# Substitutions in a minibinder against an alphaproteobacterial transposase/IS protein

The target is a transposase/IS protein from Alphaproteobacteria.

Target sequence: MQRHEMMAALTGLGLKGMAGAFDEAVTTGLQRKRTTMEILADLLRAETTHRHAASIRTGWRQPSCRP

Starting binder sequence: MEEEIRELIKVALKLVKRYRKTGKVSKEEVKRFFRIRSRLASSKGVELPPFSFAKFSSNEELIDYIRISVTQILLLSAQ

Modelled complex:
Amino acid sequence: MQRHEMMAALTGLGLKGMAGAFDEAVTTGLQRKRTTMEILADLLRAETTHRHAASIRTGWRQPSCRP
Amino acid sequence: MEEEIRELIKVALKLVKRYRKTGKVSKEEVKRFFRIRSRLASSKGVELPPFSFAKFSSNEELIDYIRISVTQILLLSAQ
């Protein structure tokens, strides 16, 4: 799947922070031999930073539903 | 493989769009989404936690999990 298709998918799902960070997170993760879960954690942090204070209330209230 | 990833994304976007408009989720489309996810994870040799509606206290939590599941599949496909 092409990079721009992945970016459009993430943006359409409301994950603009992840879309902006996806290439760097994957590139850095492969260079440092990170697991998929570690890269996912980085993307979640990027999304949280992008949304800071204003946006994803559910993601902050109920962390027990996430690894 | 890429065709199934595109189908996964299509179903996820439909679920998110309906949730944004109505606050509701179609149980049949949720089941379809996780069937596709299961096939894609298997093709990469990865076992993901089984889906259960009972794990979620709200439709918003379920939709967030669907969003994250798409990201997870895209990561697996990029490796």

All structures and binding effects here are predictions from modelled interfaces, not measurements.

## R6G/E61K/Q72N

R6G/E61K/Q72N comes out far behind the starting sequence in the prediction. In the starting binder, Arg6 on helix 1 lies against target Met1 and forms a salt bridge with target Glu5. On helix 3, Gln72 only grazes target Met37 and Leu40, and Glu61 has no consistent partner. The variant cannot be placed reliably on the target. Losing Arg6 is a plausible cause, but the three effects cannot be separated. The starting sequence remains the working design.

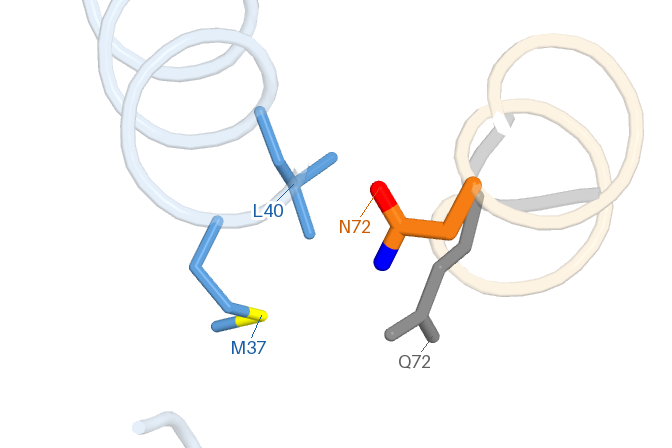
Q72N near target Met37 and Leu40, with the variant overlaid on the earlier pose, the old side chain gray, the new one orange and target residues blue. In every panel, a dashed line is a polar contact in that particular model; the discussion ignores those that don't recur across predictions.

## L74A

L74A is predicted to weaken binding and is not kept. Binder Leu74, on helix 3, rests against target Met6, Leu10 and Phe22. Alanine still meets Met6 and Phe22 but falls short of Leu10, probably leaving this hydrophobic patch underfilled.

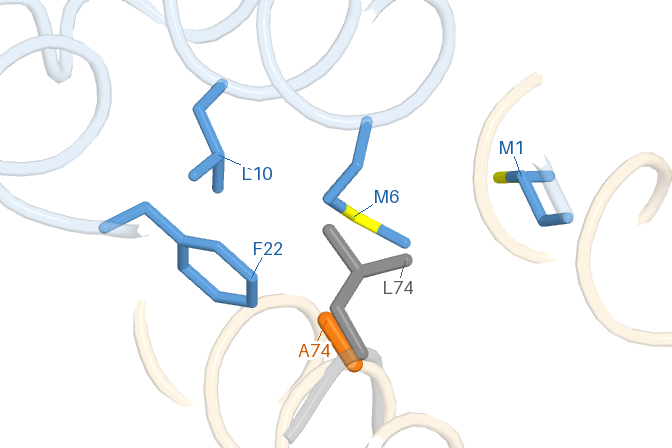
L74A with target Met1, Met6, Leu10 and Phe22.

## R37Y

R37Y comes out ahead in the prediction and enters the working design. Neither arginine nor tyrosine at this helix 2 position holds a lasting contact with the target. Elsewhere, binder Thr71 gains packing against target Leu10, so the benefit may be indirect, although the contacts do not show how it arises.

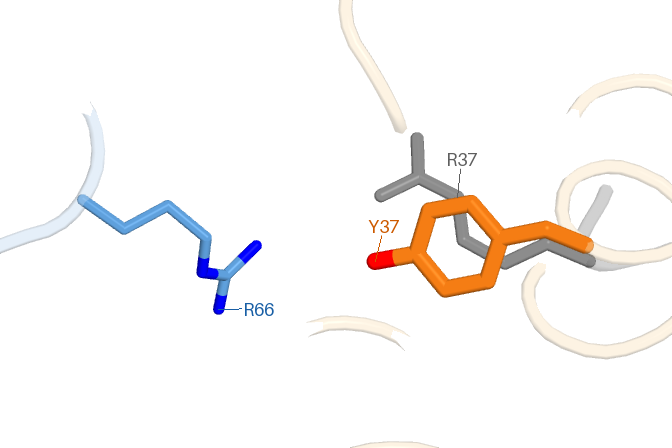
R37Y shown with target Arg66.

## L75G

L75G is expected to reduce affinity sharply and is discarded. Binder Leu75, on helix 3, sits among target Phe22, Thr36, Ile39, Leu40 and Leu43. With glycine there, no dependable bound arrangement emerges. Removing the side chain presumably vacates this largely nonpolar pocket, and glycine may also loosen the helix.

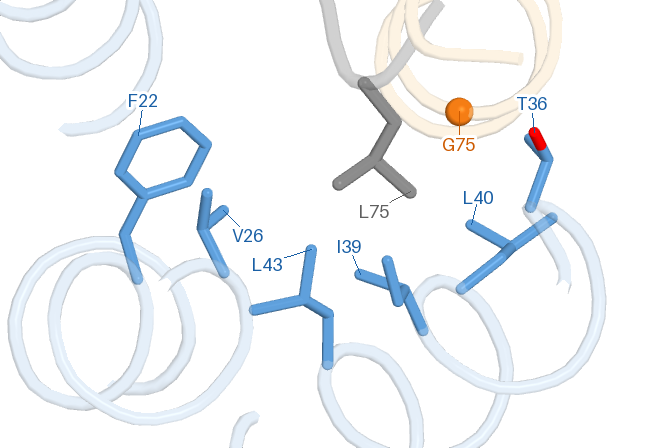
L75G among target Phe22, Val26, Thr36, Ile39, Leu40 and Leu43.

## R6Y

R6Y is predicted to strengthen binding and is carried forward. Binder Tyr6 preserves the packing against target Met1 and replaces the salt bridge to target Glu5 with both a hydrogen bond and packing. A broad ring with a polar tip seems well matched to this mixed surface. At the binder's C-terminal end, Ala78 also gains contact with target Met6 and Val26, and Gln79 with target Leu30.

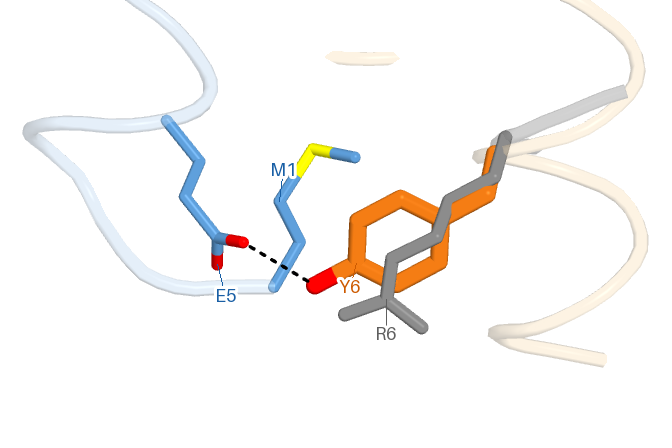
R6Y beside target Met1 and Glu5.

## L74F

With L74F, the design falls far behind in the prediction, so leucine stays. Binder Leu74 fits against target Met6, Leu10 and Phe22, whereas the phenylalanine variant has no reliable placement from which to read contacts. The larger, rigid ring may be hard to accommodate as the surrounding interface is packed in this design.

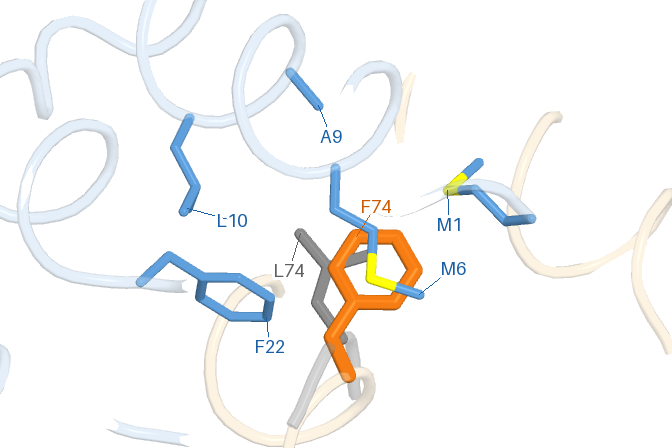
L74F overlaid on the earlier pose, with target Met1, Met6, Ala9, Leu10 and Phe22.

## L75M

L75M is predicted to weaken binding greatly and is set aside. Binder Leu75 occupies the pocket lined by target Phe22, Thr36, Ile39, Leu40 and Leu43, but methionine leaves the binding geometry uncertain. Taken with L75G, this suggests that hydrophobicity is not enough and that the pocket prefers the branched shape of leucine.

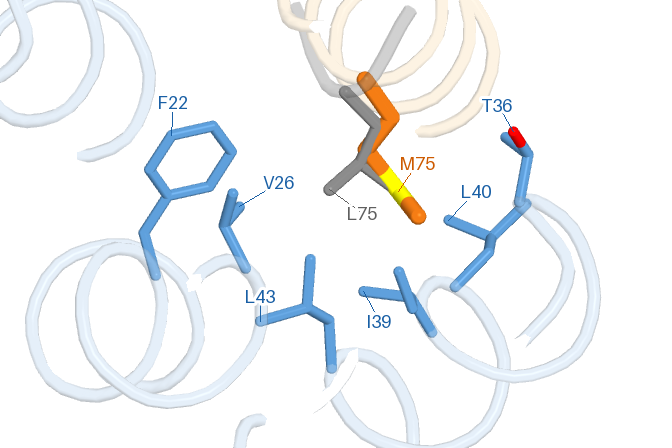
L75M overlaid on the earlier pose, with target Phe22, Thr36, Ile39, Leu40 and Leu43.

## Q79N

Q79N is expected to reduce affinity, and glutamine is retained. Gln79, the binder's last residue, leans on target Leu30 and hydrogen bonds to target Thr36. Asparagine offers the same amide on a chain one methylene shorter and only brushes both residues, which points to reach as the limitation.

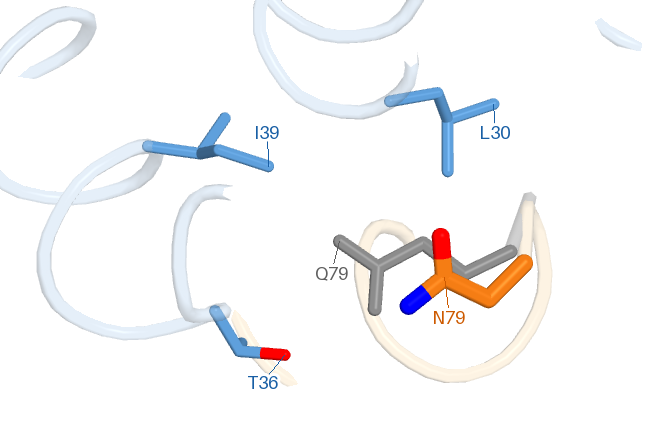
Q79N with target Leu30, Thr36 and Ile39.

## Y6E

Y6E comes out behind in the prediction and is dropped. Binder Tyr6 packs against target Met1 and Glu5 and hydrogen bonds to the latter. Glutamate gives up these interactions and brings a negative charge close to Glu5, where repulsion is likely. Binder Ala78 also loses its packing with target Met6 and Val26.

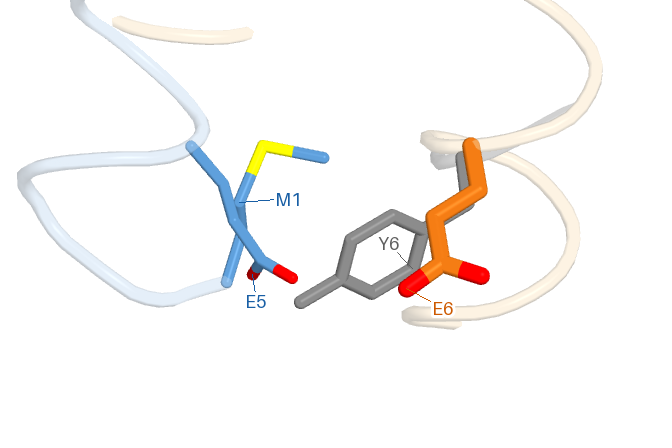
Y6E beside target Met1 and Glu5.

## Q79W

A large reduction in affinity is expected from Q79W, which is not adopted. Binder Trp79 keeps contact with target Leu30 and reaches target Arg34 and Ile39, but lacks glutamine's hydrogen bond to target Thr36. Binder Ala78 again loses packing with target Met6 and Val26. The added nonpolar surface apparently does not repay these losses.

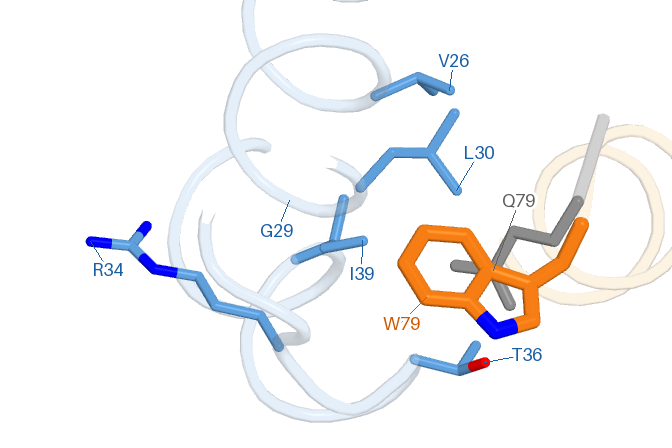
Q79W with target Val26, Leu30, Arg34, Thr36 and Ile39.

## L13R/R20Y/A78V

L13R/R20Y/A78V comes out about level in the prediction, leaving the working design unchanged. On binder helix 1, Arg13 lies against target Gly12 and Leu13 as leucine does, probably through its aliphatic stem, while Tyr20 loses arginine's faint contact with target Gly12, Leu13 and Gly14. On helix 3, Val78 retains alanine's packing with target Met6 and Val26 but not Phe22. The substitutions may each be neutral or may offset one another.

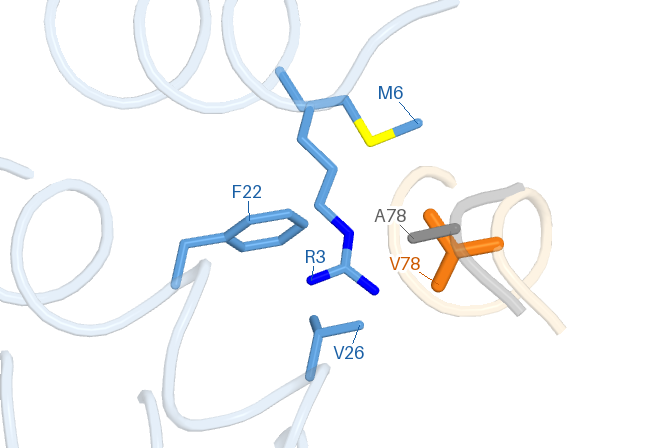
A78V with target Arg3, Met6, Phe22 and Val26.

## A78L

A78L is expected to enhance affinity and joins R6Y and R37Y in the working design. Binder Leu78 meets the same target residues as alanine, namely Met6, Phe22 and Val26, but probably covers them more fully while still suiting a helix. The gain comes even though binder Leu74 loses packing with target Phe22, and binder Gln79 with target Leu30.

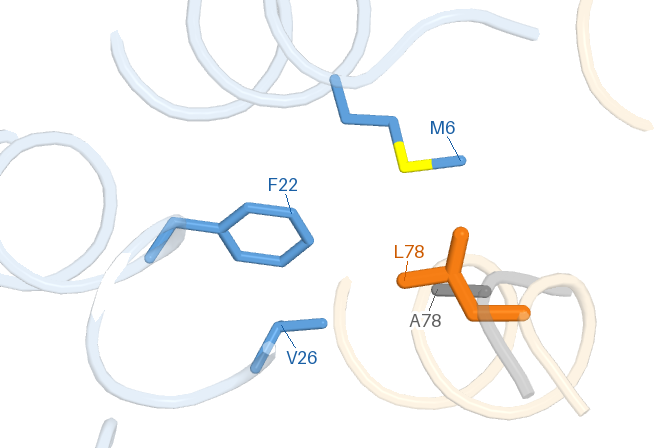
A78L with target Met6, Phe22 and Val26, the old binder overlaid on the new pose.

## L78G

L78G is predicted to weaken binding severely and is rejected. The packing of binder Leu78 against target Met6, Phe22 and Val26 disappears, and glycine makes no stable contact in its place. Leucine's advantage over both alanine and glycine supports the idea that this patch rewards nonpolar bulk.

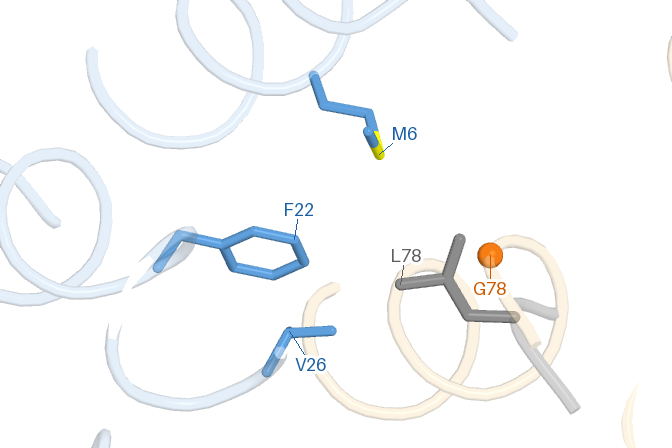
L78G with target Met6, Phe22 and Val26.

## L48K/A54G/K55Y

Predicted binding is essentially unchanged by L48K/A54G/K55Y, and the substitutions are not kept. All three lie in a binder loop and have no persistent target partner before or after, which may explain their lack of effect. Binder Gln79 gains packing against target Thr36 without evident benefit.

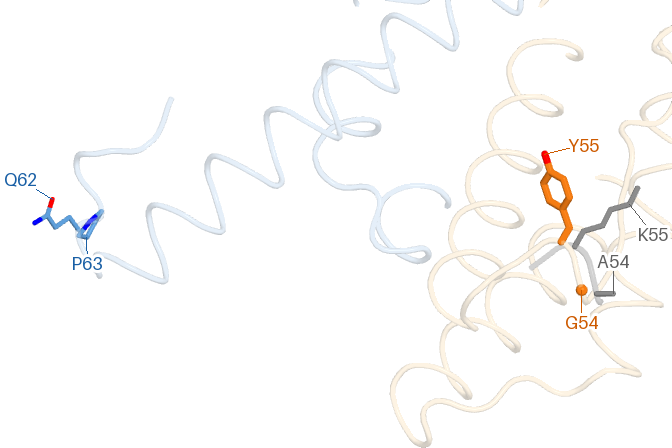
A54G and K55Y with target Gln62 and Pro63.

## Y6R

The reversion Y6R comes out behind in the prediction, so tyrosine stays. Binder Arg6 keeps contact with target Met1 and restores the salt bridge to target Glu5, and binder Gln79 regains target Leu30. Even so, tyrosine's combination of packing and hydrogen bonding at Glu5 appears more useful than charge pairing, now in a second background.

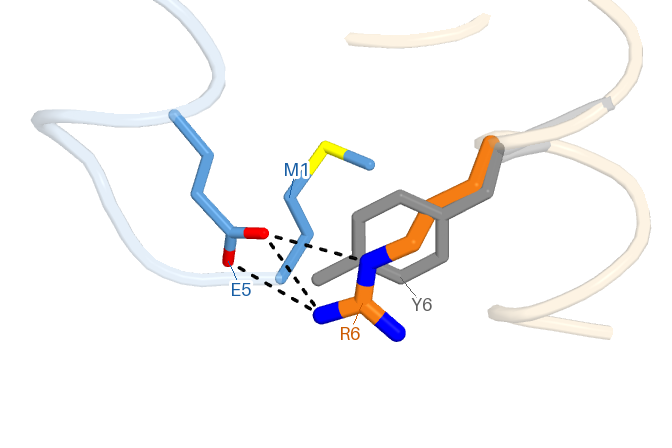
Y6R beside target Met1 and Glu5.

## Y65H/T71I/Q72F

Y65H/T71I/Q72F is expected to reduce affinity greatly and is discarded. On binder helix 3, His65 loses tyrosine's glancing contact with target Pro63. Ile71 adds target Leu15 to threonine's partners, Leu10, Met18 and Leu40. Phe72 presses on target Thr36 and Met37, where glutamine only skims Thr36 and Leu40. Meanwhile, binder Leu74 loses target Leu10. Extra bulk may disturb the seating of the helix despite the new contacts, but no single substitution can be blamed.

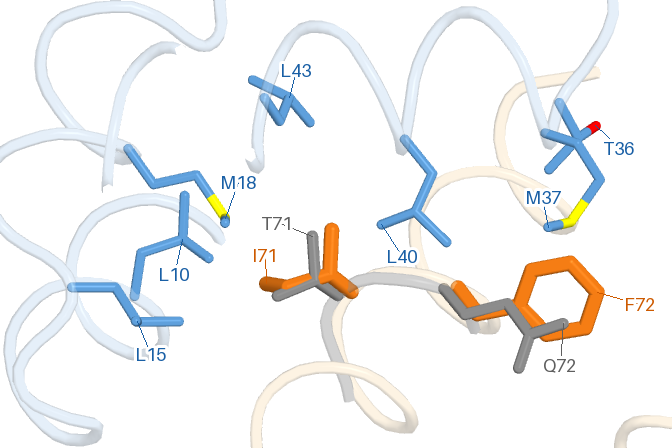
T71I and Q72F with target Leu10, Leu15, Met18, Thr36, Met37 and Leu40.

## M1S/T71A/L74F

M1S/T71A/L74F is predicted to strengthen binding and becomes the working design. Binder position 1 has no regular target contact with either side chain. Binder Ala71 only lightly touches target Leu10, Met18 and Leu40, against which threonine packs. Binder Phe74, however, spans target Met1, Met6, Ala9, Leu10 and Phe22, whereas leucine reaches only Met6 and Leu10. Binder Gln79 gains packing with target Thr36 and a hydrogen bond to the backbone of target Arg34, while binder Ile5 loses target Met1.

L74F alone falls far behind in the earlier prediction, so its effect evidently depends on context. Shrinking residue 71, about a helical turn away, may make room for the ring. The binder now also carries Leu78, however, and no variant isolates the cause.

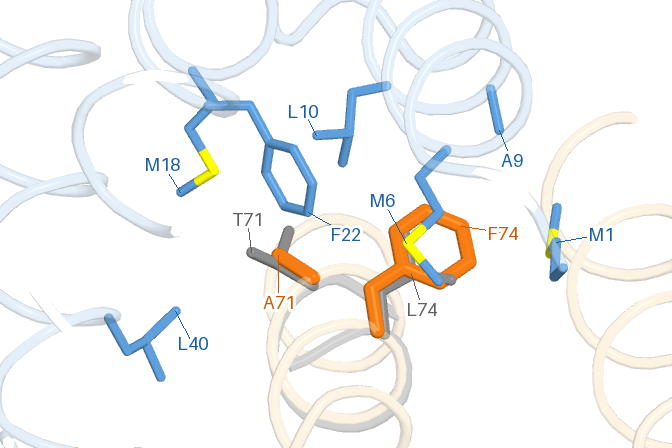
T71A and L74F with target Met1, Met6, Ala9, Leu10, Met18, Phe22 and Leu40.

## R18I/Y65K/Q72H

R18I/Y65K/Q72H leaves expected affinity about the same and is not carried forward. Binder positions 18, on helix 1, and 65, on helix 3, do not engage the target in either design. Binder His72 lies against target Leu40 just as glutamine does. Binder Tyr6 loses its packing with target Glu5, with no clear net cost.

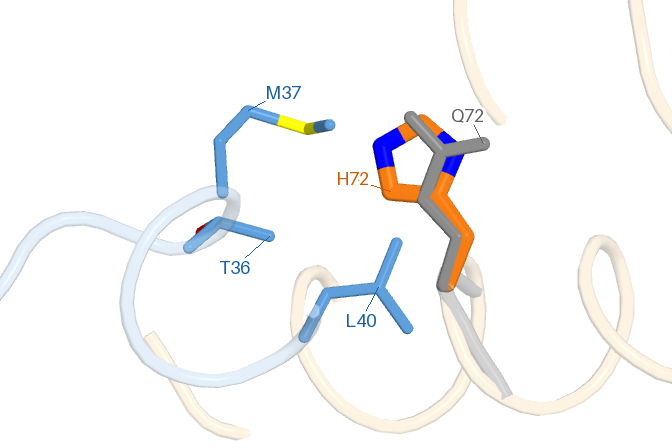
Q72H with target Thr36, Met37 and Leu40.

## K55V

K55V comes out roughly even in the prediction, and the working design stands. Lys55, in the binder loop, makes only marginal contact with target Ser64, and valine makes none that persists. That contact seems to contribute little.

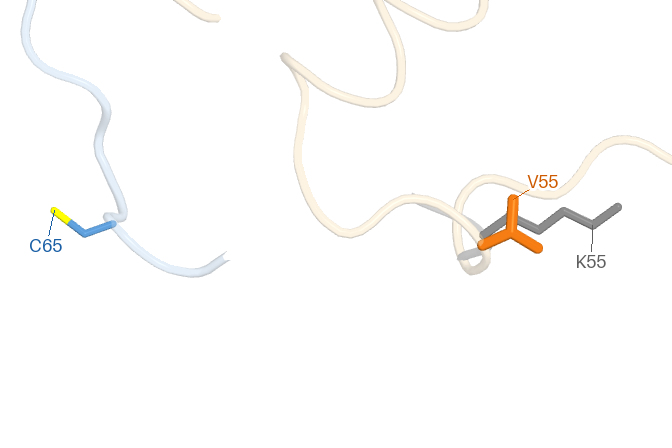
K55V shown with target Cys65.

## The final design and what the predictions favor

The best design overall carries M1S/R6Y/R37Y/T71A/L74F/A78L. It comes out far ahead of the starting sequence in the prediction, and its interface is modelled with confidence.

Final binder sequence: SEEEIYELIKVALKLVKRYRKTGKVSKEEVKRFFRIYSRLASSKGVELPPFSFAKFSSNEELIDYIRISVAQIFLLSLQ

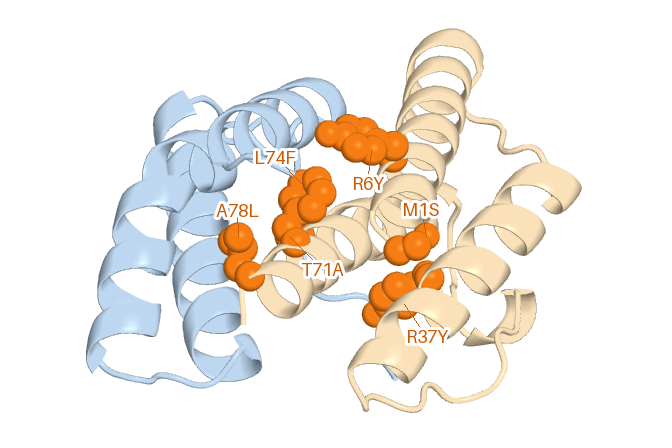
The final complex, with the target pale blue, the binder pale orange and side chains that differ from the start as orange spheres.

The predictions favor a closely fitted hydrophobic face on binder helix 3. Leu75 fills the pocket around target Phe22, Ile39 and Leu43, and Leu78 covers target Met6, Phe22 and Val26. Position 74 needs a substantial nonpolar side chain, with phenylalanine favored only in the background containing Ser1, Ala71 and Leu78. Binder Ile68, Val70 and Leu76 extend this face, and Asp64 forms a salt bridge with target Arg51, although none of these is tested by substitution.

At the edges, the predictions favor side chains that both pack and hydrogen bond: binder Tyr6 at target Met1 and Glu5, and binder Gln79 at target Leu30, Arg34 and Thr36. Binder Tyr37 is also preferred, for reasons the contacts leave open.

The binder changes predicted to weaken binding, and so best avoided, are glycine at 75 or 78, methionine at 75, alanine at 74, glutamate or arginine in place of Tyr6, and asparagine or tryptophan at 79. Enlarging 71 and 72 together is also suspect. Neighboring positions on helix 3 are best chosen as a set, because the room available to one side chain appears to depend on the others.